A lone tryptophan, set in a helix beside several strands, marks this site on the VLRF1 domain of the mouse tRNA endonuclease ANKZF1. The binder is an antibody Fv, numbered sequentially along each chain. Every structure and effect on binding described here comes from computation, not from experiment.

Target: GPRYYVVLMAAAGHFAGAIFQGREVVAHKTFHRYTVRAKRGTAQGLQDAHGRASRSAGANLRRYNEAMLYKDVRNLLAGPIWSKALGEAETVLFRAPRSGRSLFFGGQGAPLQRDDPRLWDIPLTTRRPTFGELQRVLHKLTTL

Starting design: VH: QITLKESGPTLVKPTQTLTLTCTVSGFSLTSYGVHWIRQPPGKALEWLGVILMGDLKSYNAAFMSRLTITKDNSKNQVVLTMNNMDPVDTATYYCARNHGYNFAAGYWGQGTLVTVSS VL: DIQMTQSPSSLSASVGDRVTITCKASQDVYDDLAWYQQKPGKAPKLLIYDATSRFTGVPDRFSGSGYGTDFTFTISSLQPEDIATYFCQQADPNSSTFGQGTKLEIK

In silico complex, binder last:
Amino acid sequence: GPRYYVVLMAAAGHFAGAIFQGREVVAHKTFHRYTVRAKRGTAQGLQDAHGRASRSAGANLRRYNEAMLYKDVRNLLAGPIWSKALGEAETVLFRAPRSGRSLFFGGQGAPLQRDDPRLWDIPLTTRRPTFGELQRVLHKLTTL
Amino acid sequence: QITLKESGPTLVKPTQTLTLTCTVSGFSLTSYGVHWIRQPPGKALEWLGVILMGDLKSYNAAFMSRLTITKDNSKNQVVLTMNNMDPVDTATYYCARNHGYNFAAGYWGQGTLVTVSS
Amino acid sequence: DIQMTQSPSSLSASVGDRVTITCKASQDVYDDLAWYQQKPGKAPKLLIYDATSRFTGVPDRFSGSGYGTDFTFTISSLQPEDIATYFCQQADPNSSTFGQGTKLEIK
């Protein structure tokens, strides 16, 4: 039967994933969550509820957005399309920074297992997770 | 010219199984997914499910116990099977070609009204 | 399930008017938002996908904007042929839901 390549990338509040059959794209999804960039005056005026502001409201928003992004990514990967593709994939390519690896491997309901022989960390430098970057990675890794 | 056309019975008795066929032309089922969507008279559209390339499928949770979507790429056909029909399932049933990768429904069939009545 | 709430439910406007319809999602849907036009007795037609992209053949008076939970559909200059019901759709690969629609009439 048909074999899939699944490519997954997460970085800095972004996720991109795609399911390929050969070079045909079967499905892809990108997520991002905005971070509020604190202005100089705004950062100085913001405080948490405890009266200390060494970490700004922007840093708290980034942590929240990353957690929500990870929840959404896990829901996607557990859905019927993506879970079947991951289970049947010939190869699963992934990229995540160290802080984001818990998205894929940590805790109950993890979408990937570290000892899966089909699993490869993408062996080249990657840019921001976008659909174009997923296609570039697949193209580079499948060109003879 | 891209076309989709729904065919099958227009009257079904309660508890019976509905089978509808979507026949497509102008594109290949190996390159595009197909949605099934219905609209009860005077009501909002309801997404039923999608079948993509490689036989990947997703169903609306409210219907998934009674729904099956299959296809035959060589015959250009996508088939909806819905078990245990009830009068509340009376609706116009559409098939539509998936558009883009965020699962919008681009080209639609004309629809077929299925009435479920004793 | 993600609920899609459209506003207004009905709208009357004159030819040439700018028309705006909103759609709010109960959860973040990113840019997975589509807009459709449906005339009585006809199948829906896709106008906008990915929140902002016009489908093939759609006139440029139709536009969409938004990201996340709040989305807007705009007709920049209403034409007589634009009388229809308009729907938004959250187009998620694991589920999909449509708004209840906005009926557009001309005064």

## Heavy-chain Gly54Leu

What happens when heavy-chain Gly54Leu adds a side chain to CDR-H2?

Prediction: The mutation is expected to hurt. Neither the start nor this variant docks reliably, so contacts cannot explain why. The start remains the working design.

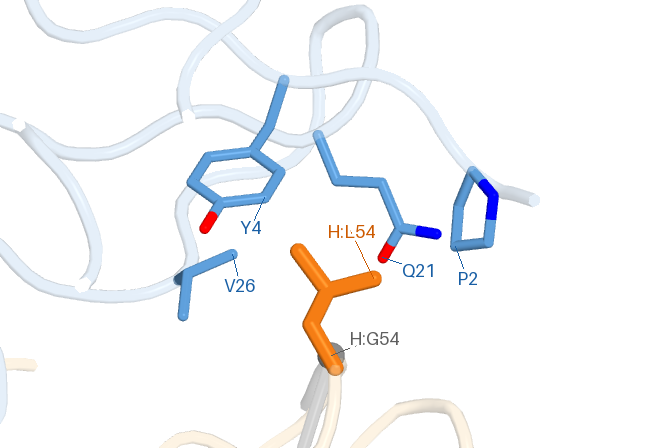
Heavy-chain Gly54Leu, with the old residue gray, the new one orange, and target Pro2, Tyr4, Gln21 and Val26 blue. Each close-up shows one of several predicted models, with close polar atoms joined by dashes; a bond that most other predictions lack is treated as absent in the text.

## Heavy-chain Leu52Met

How does the more flexible side chain of heavy-chain Leu52Met fare in the same loop?

Prediction: It is expected to hurt as well. The antibody's placement remains uncertain, leaving no contacts to interpret.

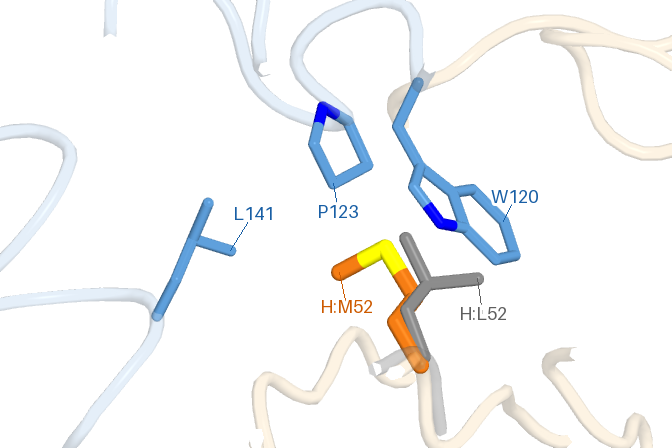
Heavy-chain Leu52Met near target Trp120, Pro123 and Leu141, with the old binder overlaid on the new pose.

## Heavy-chain Asp55Met

What if heavy-chain Asp55Met removes a negative charge from CDR-H2?

Prediction: Methionine here is expected to hurt. Again, no trustworthy binding arrangement emerges, and the starting sequence stays.

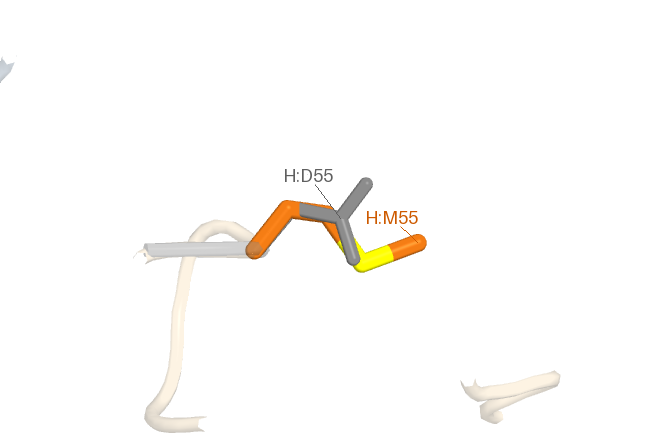
Heavy-chain Asp55Met, with no target residue near enough to draw.

## Heavy-chain Asp55Leu and light-chain Tyr30His

What comes of pairing heavy-chain Asp55Leu with light-chain Tyr30His in CDR-L1?

Prediction: Together they are expected to help greatly, and the complex now has a well-defined model. Light-chain His30 rests against target Phe31 and Asp72 and hydrogen-bonds to the latter, a plausible fit for a small polar ring. Heavy-chain Leu55 only grazes target Tyr4 and Lys84. Neither mutation is tested alone, and both enter the working design.

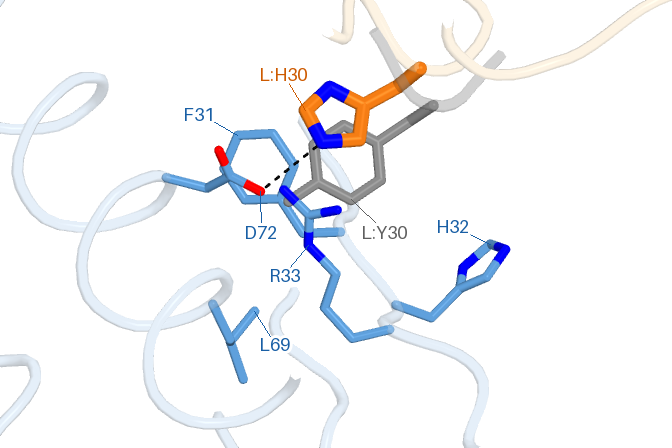
Light-chain Tyr30His with target Phe31, His32, Arg33, Leu69 and Asp72.

## Heavy-chain Leu52Gln and light-chain Pro93Trp

How about heavy-chain Leu52Gln with light-chain Pro93Trp in CDR-L3?

Prediction: This pair is expected to hurt badly. Heavy-chain Leu52 lies against target Val26 and Ile81, and light-chain Pro93 also meets that isoleucine, but the variant has no dependable placement. Added polarity or bulk could disrupt this hydrophobic patch.

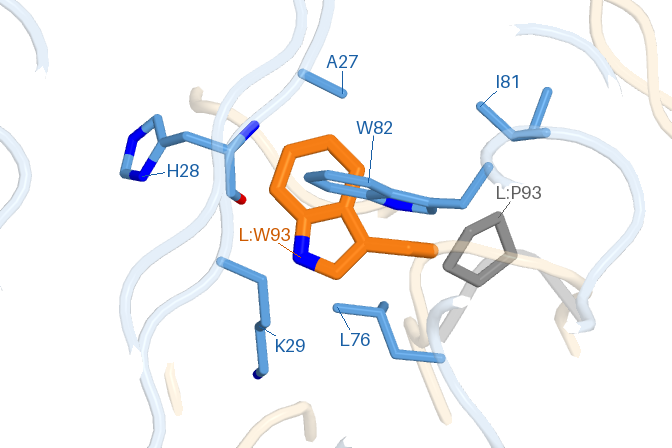
Light-chain Pro93Trp near target His28, Lys29, Leu76, Ile81 and Trp82.

## Heavy-chain Tyr101His

What does heavy-chain Tyr101His do in CDR-H3?

Prediction: The swap is expected to hurt. Tyrosine contacts target Val25, His28 and Phe131, whereas histidine meets His28 and Lys29. Other contacts shift too, with heavy-chain Met53 reaching target Val25 and heavy-chain Leu56 leaving target Ala85. The more polar ring may be a poorer partner for the target's valine.

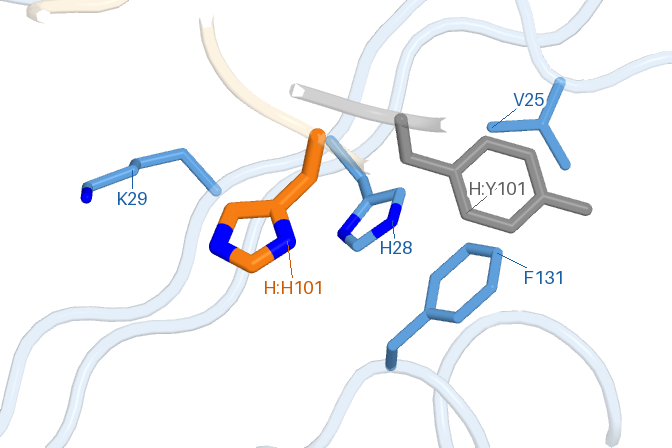
Heavy-chain Tyr101His with target Val25, His28, Lys29 and Phe131.

## Heavy-chain Ser58Phe

What follows when heavy-chain Ser58Phe puts an aromatic ring in CDR-H2?

Prediction: It is expected to hurt severely. Serine fits against target Pro80 and Ile81, while phenylalanine leaves the docking unresolved. There is probably too little room beside the helix.

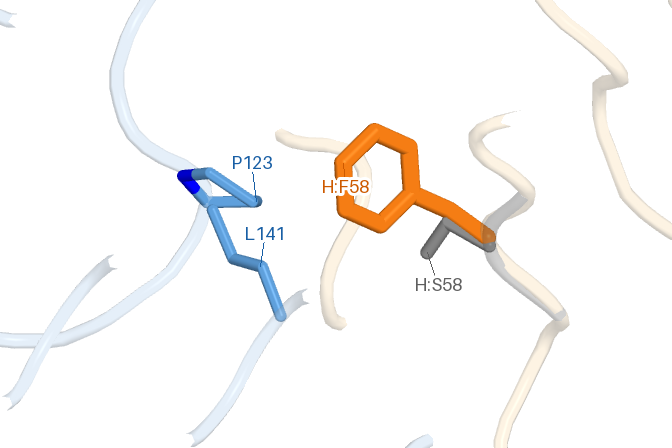
Heavy-chain Ser58Phe near target Pro123 and Leu141, with the old binder overlaid on the new pose.

## Heavy-chain Leu56Glu and Phe103Leu

How do heavy-chain Leu56Glu in CDR-H2 and Phe103Leu in CDR-H3 perform together?

Prediction: They are expected to hurt slightly. Heavy-chain Leu56 nestles among target Tyr4, Ile19, Ile81, Lys84 and Ala85, of which glutamate keeps only Ile81. Either residue at heavy-chain 103 touches target Ile81. A charge may suit this largely nonpolar pocket poorly, though the two effects cannot be separated.

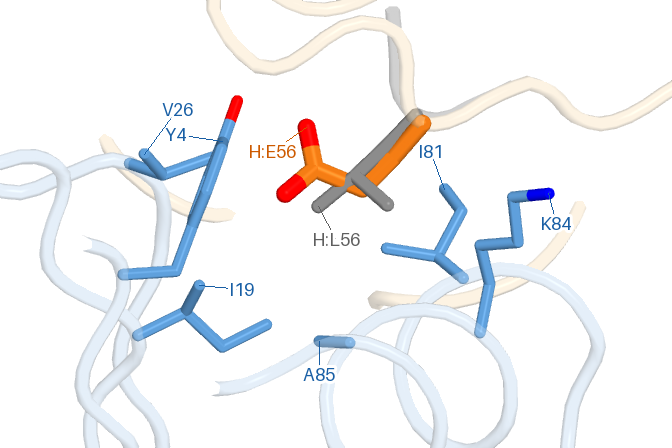
Heavy-chain Leu56Glu among target Tyr4, Ile19, Val26, Ile81, Lys84 and Ala85.

## Heavy-chain Gly54Phe and light-chain His30Tyr

What if heavy-chain Gly54Phe accompanies the reversion light-chain His30Tyr?

Prediction: The combination is expected to hurt greatly, and the modelled placement becomes unreliable. In the working design, the glycine backbone hydrogen-bonds to target Tyr4 and Gln21, and the histidine to target Asp72. Larger rings might disturb either spot.

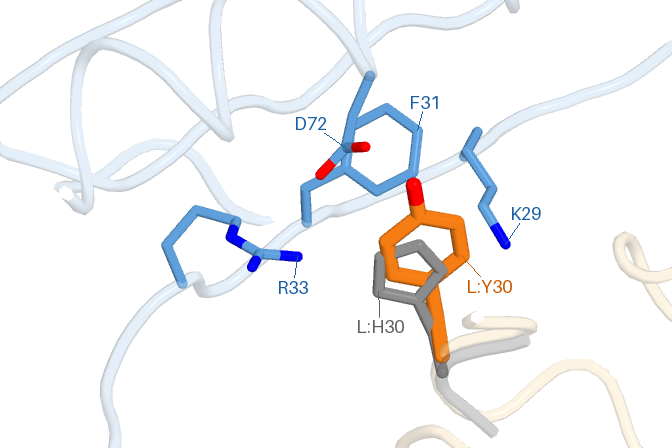
Light-chain His30Tyr with target Lys29, Phe31, Arg33 and Asp72.

## Heavy-chain Met53Asn and Leu55Asp

What is the effect of making CDR-H2 more polar with heavy-chain Met53Asn and Leu55Asp?

Prediction: These mutations are expected to help a great deal. Like methionine, heavy-chain Asn53 touches target Val26, but it adds a hydrogen bond to the target Val25 backbone. Heavy-chain Ser31 gains one to target Glu24. The restored heavy-chain Asp55 trades leucine's faint contacts for no lasting ones. An amide pairing with the strand may explain the gain, though it is not tested separately. Both mutations carry forward.

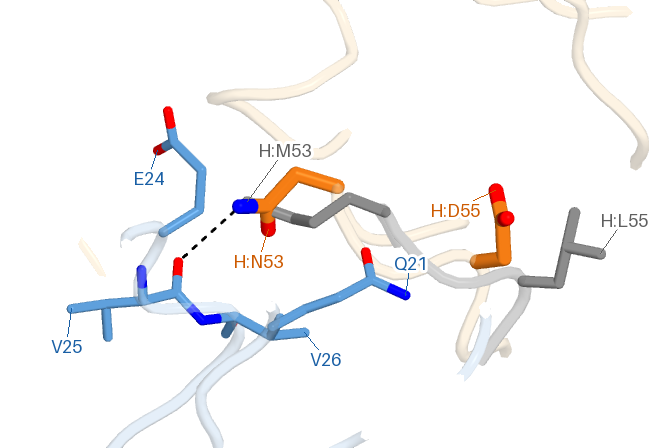
Heavy-chain Met53Asn and Leu55Asp with target Gln21, Glu24, Val25 and Val26.

## Heavy-chain Asn53Tyr

How does heavy-chain Asn53Tyr compare with this new working design?

Prediction: Tyrosine is expected to hurt. It keeps the bond to the target Val25 backbone, adds one to that of Glu24, and covers more of the strand. However, heavy-chain Ser31 loses its bond to target Glu24, and heavy-chain Leu56 leaves target Ile19. The ring may gain contacts at its neighbours' expense.

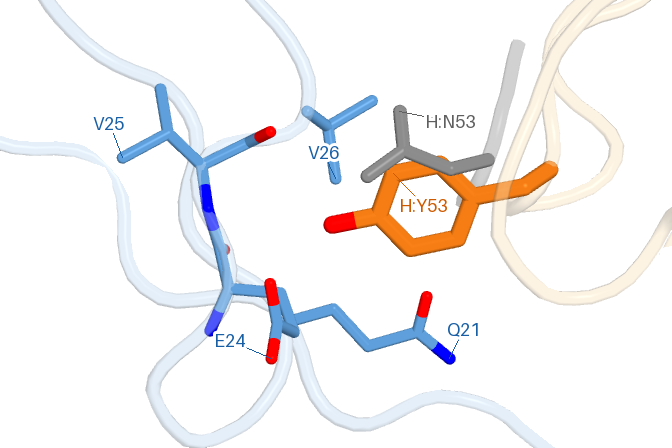
Heavy-chain Asn53Tyr beside target Gln21, Glu24, Val25 and Val26.

## Heavy-chain Tyr101Phe

What happens when heavy-chain Tyr101Phe removes a hydroxyl?

Prediction: Little change is expected, so tyrosine stays. Both rings lie against target Val25 and His28, suggesting that the hydroxyl is dispensable.

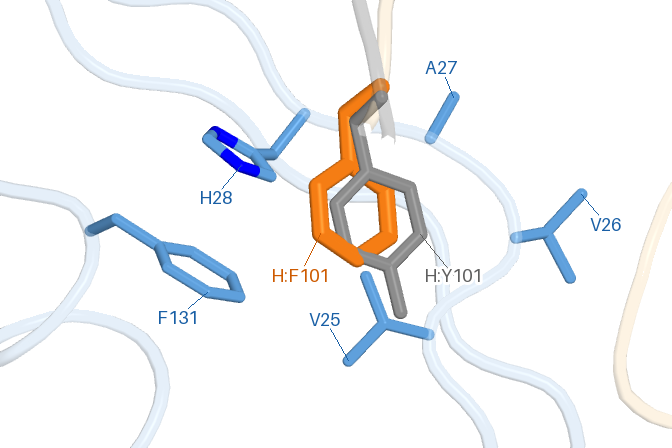
Heavy-chain Tyr101Phe with target Val25 through His28 and Phe131.

## Light-chain Val29Ile and His30Tyr

How does CDR-L1 respond to light-chain Val29Ile plus His30Tyr?

Prediction: The two are expected to hurt. Neither residue at light-chain 29 holds a target contact. The tyrosine retains histidine's contact with target Phe31 and bond to Asp72, while also touching target His32 and bonding to Arg33. These extra contacts do not explain the decline.

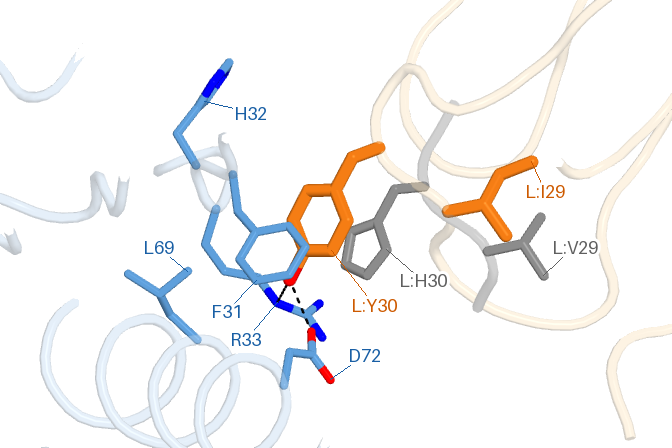
Light-chain Val29Ile and His30Tyr near target Phe31, His32, Arg33 and Asp72.

## Heavy-chain Tyr101Val

What about replacing a ring with a short branch, as in heavy-chain Tyr101Val?

Prediction: This is expected to make little difference, and it is not kept. Valine preserves contact with target Val25 and His28 and adds Val26 and Ala27. Nonpolar packing seems to matter more here than aromaticity.

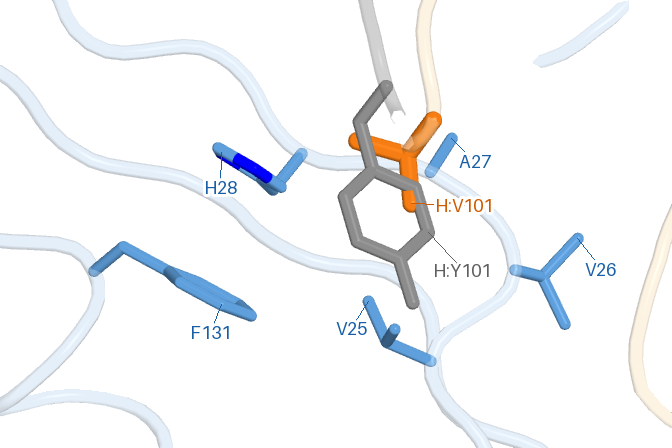
Heavy-chain Tyr101Val with target Val25 through His28 and Phe131.

## Heavy-chain Thr30Tyr

What does heavy-chain Thr30Tyr do in CDR-H1?

Prediction: It is expected neither to help nor to hurt appreciably, and threonine remains. Both residues merely brush target Glu24. Elsewhere, light-chain Asp28 gains salt bridges to target Arg37 and Arg40, without evident net benefit.

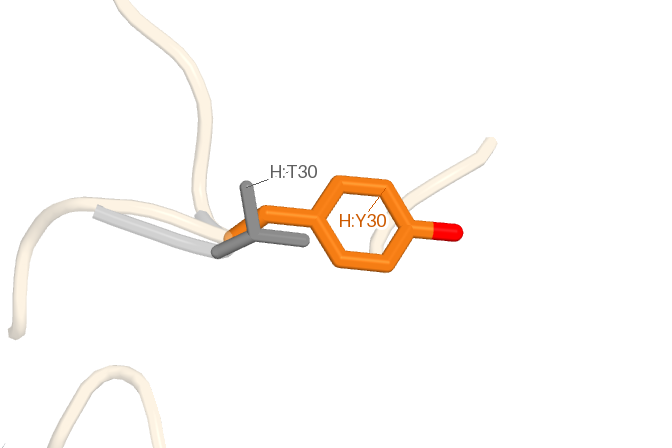
Heavy-chain Thr30Tyr, with no target residue within drawing distance.

## Heavy-chain Lys57Thr

How does heavy-chain Lys57Thr, which removes a positive charge from CDR-H2, fare?

Prediction: Threonine is expected to help, and it joins the working design. Like lysine, it only skims target Pro80 and Ile81, while heavy-chain Phe103 loses its contact with target Ile81. The contacts leave the gain unexplained.

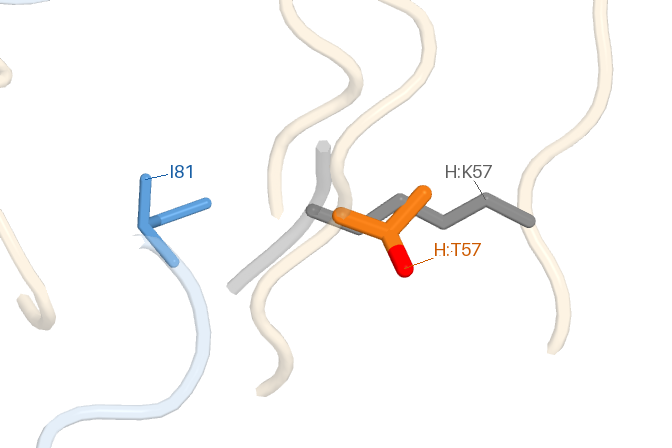
Heavy-chain Lys57Thr beside target Ile81.

## What does this target want from a binder?

The best design carries heavy-chain Met53Asn and Lys57Thr with light-chain Tyr30His. It has a confidently modelled interface and is predicted to bind far better than the start.

Final design: VH: QITLKESGPTLVKPTQTLTLTCTVSGFSLTSYGVHWIRQPPGKALEWLGVILNGDLTSYNAAFMSRLTITKDNSKNQVVLTMNNMDPVDTATYYCARNHGYNFAAGYWGQGTLVTVSS VL: DIQMTQSPSSLSASVGDRVTITCKASQDVHDDLAWYQQKPGKAPKLLIYDATSRFTGVPDRFSGSGYGTDFTFTISSLQPEDIATYFCQQADPNSSTFGQGTKLEIK

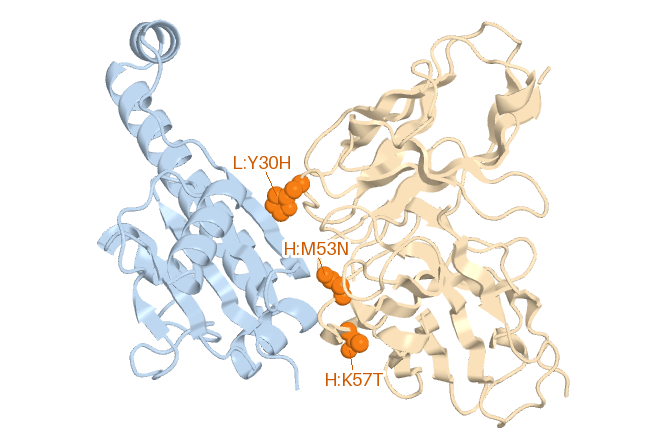
The final complex, with the target pale blue, the binder pale orange and side chains that differ from the start as orange spheres.

The predictions favor a hydrophobic centre around target Ile81, met by heavy-chain Leu52 and Leu56, with a small residue such as heavy-chain Ser58 alongside. Along the target's strands, they favor compact hydrogen-bonding partners: heavy-chain Ser31 for target Glu24, heavy-chain Asn53 for the target Val25 backbone, and the heavy-chain Gly54 backbone for target Tyr4. Heavy-chain 101 accepts tyrosine, phenylalanine or valine, and heavy-chain 57 does better with threonine than lysine.

Light-chain His30, facing target Phe31 and Asp72, appears in every improved design. The final model also has salt bridges from light-chain Asp28 and Asp32 to target Arg33 and Lys29, respectively, and hydrogen bonds from light-chain Asn94 to the backbones of target Leu76 and Ile81.

The predictions disfavor bulky replacements at heavy-chain 53, 54 and 58, histidine at heavy-chain 101 and, less certainly, polar replacements for the two central leucines. A side chain that fits with its neighbours appears to count for more than one that simply touches more of the target.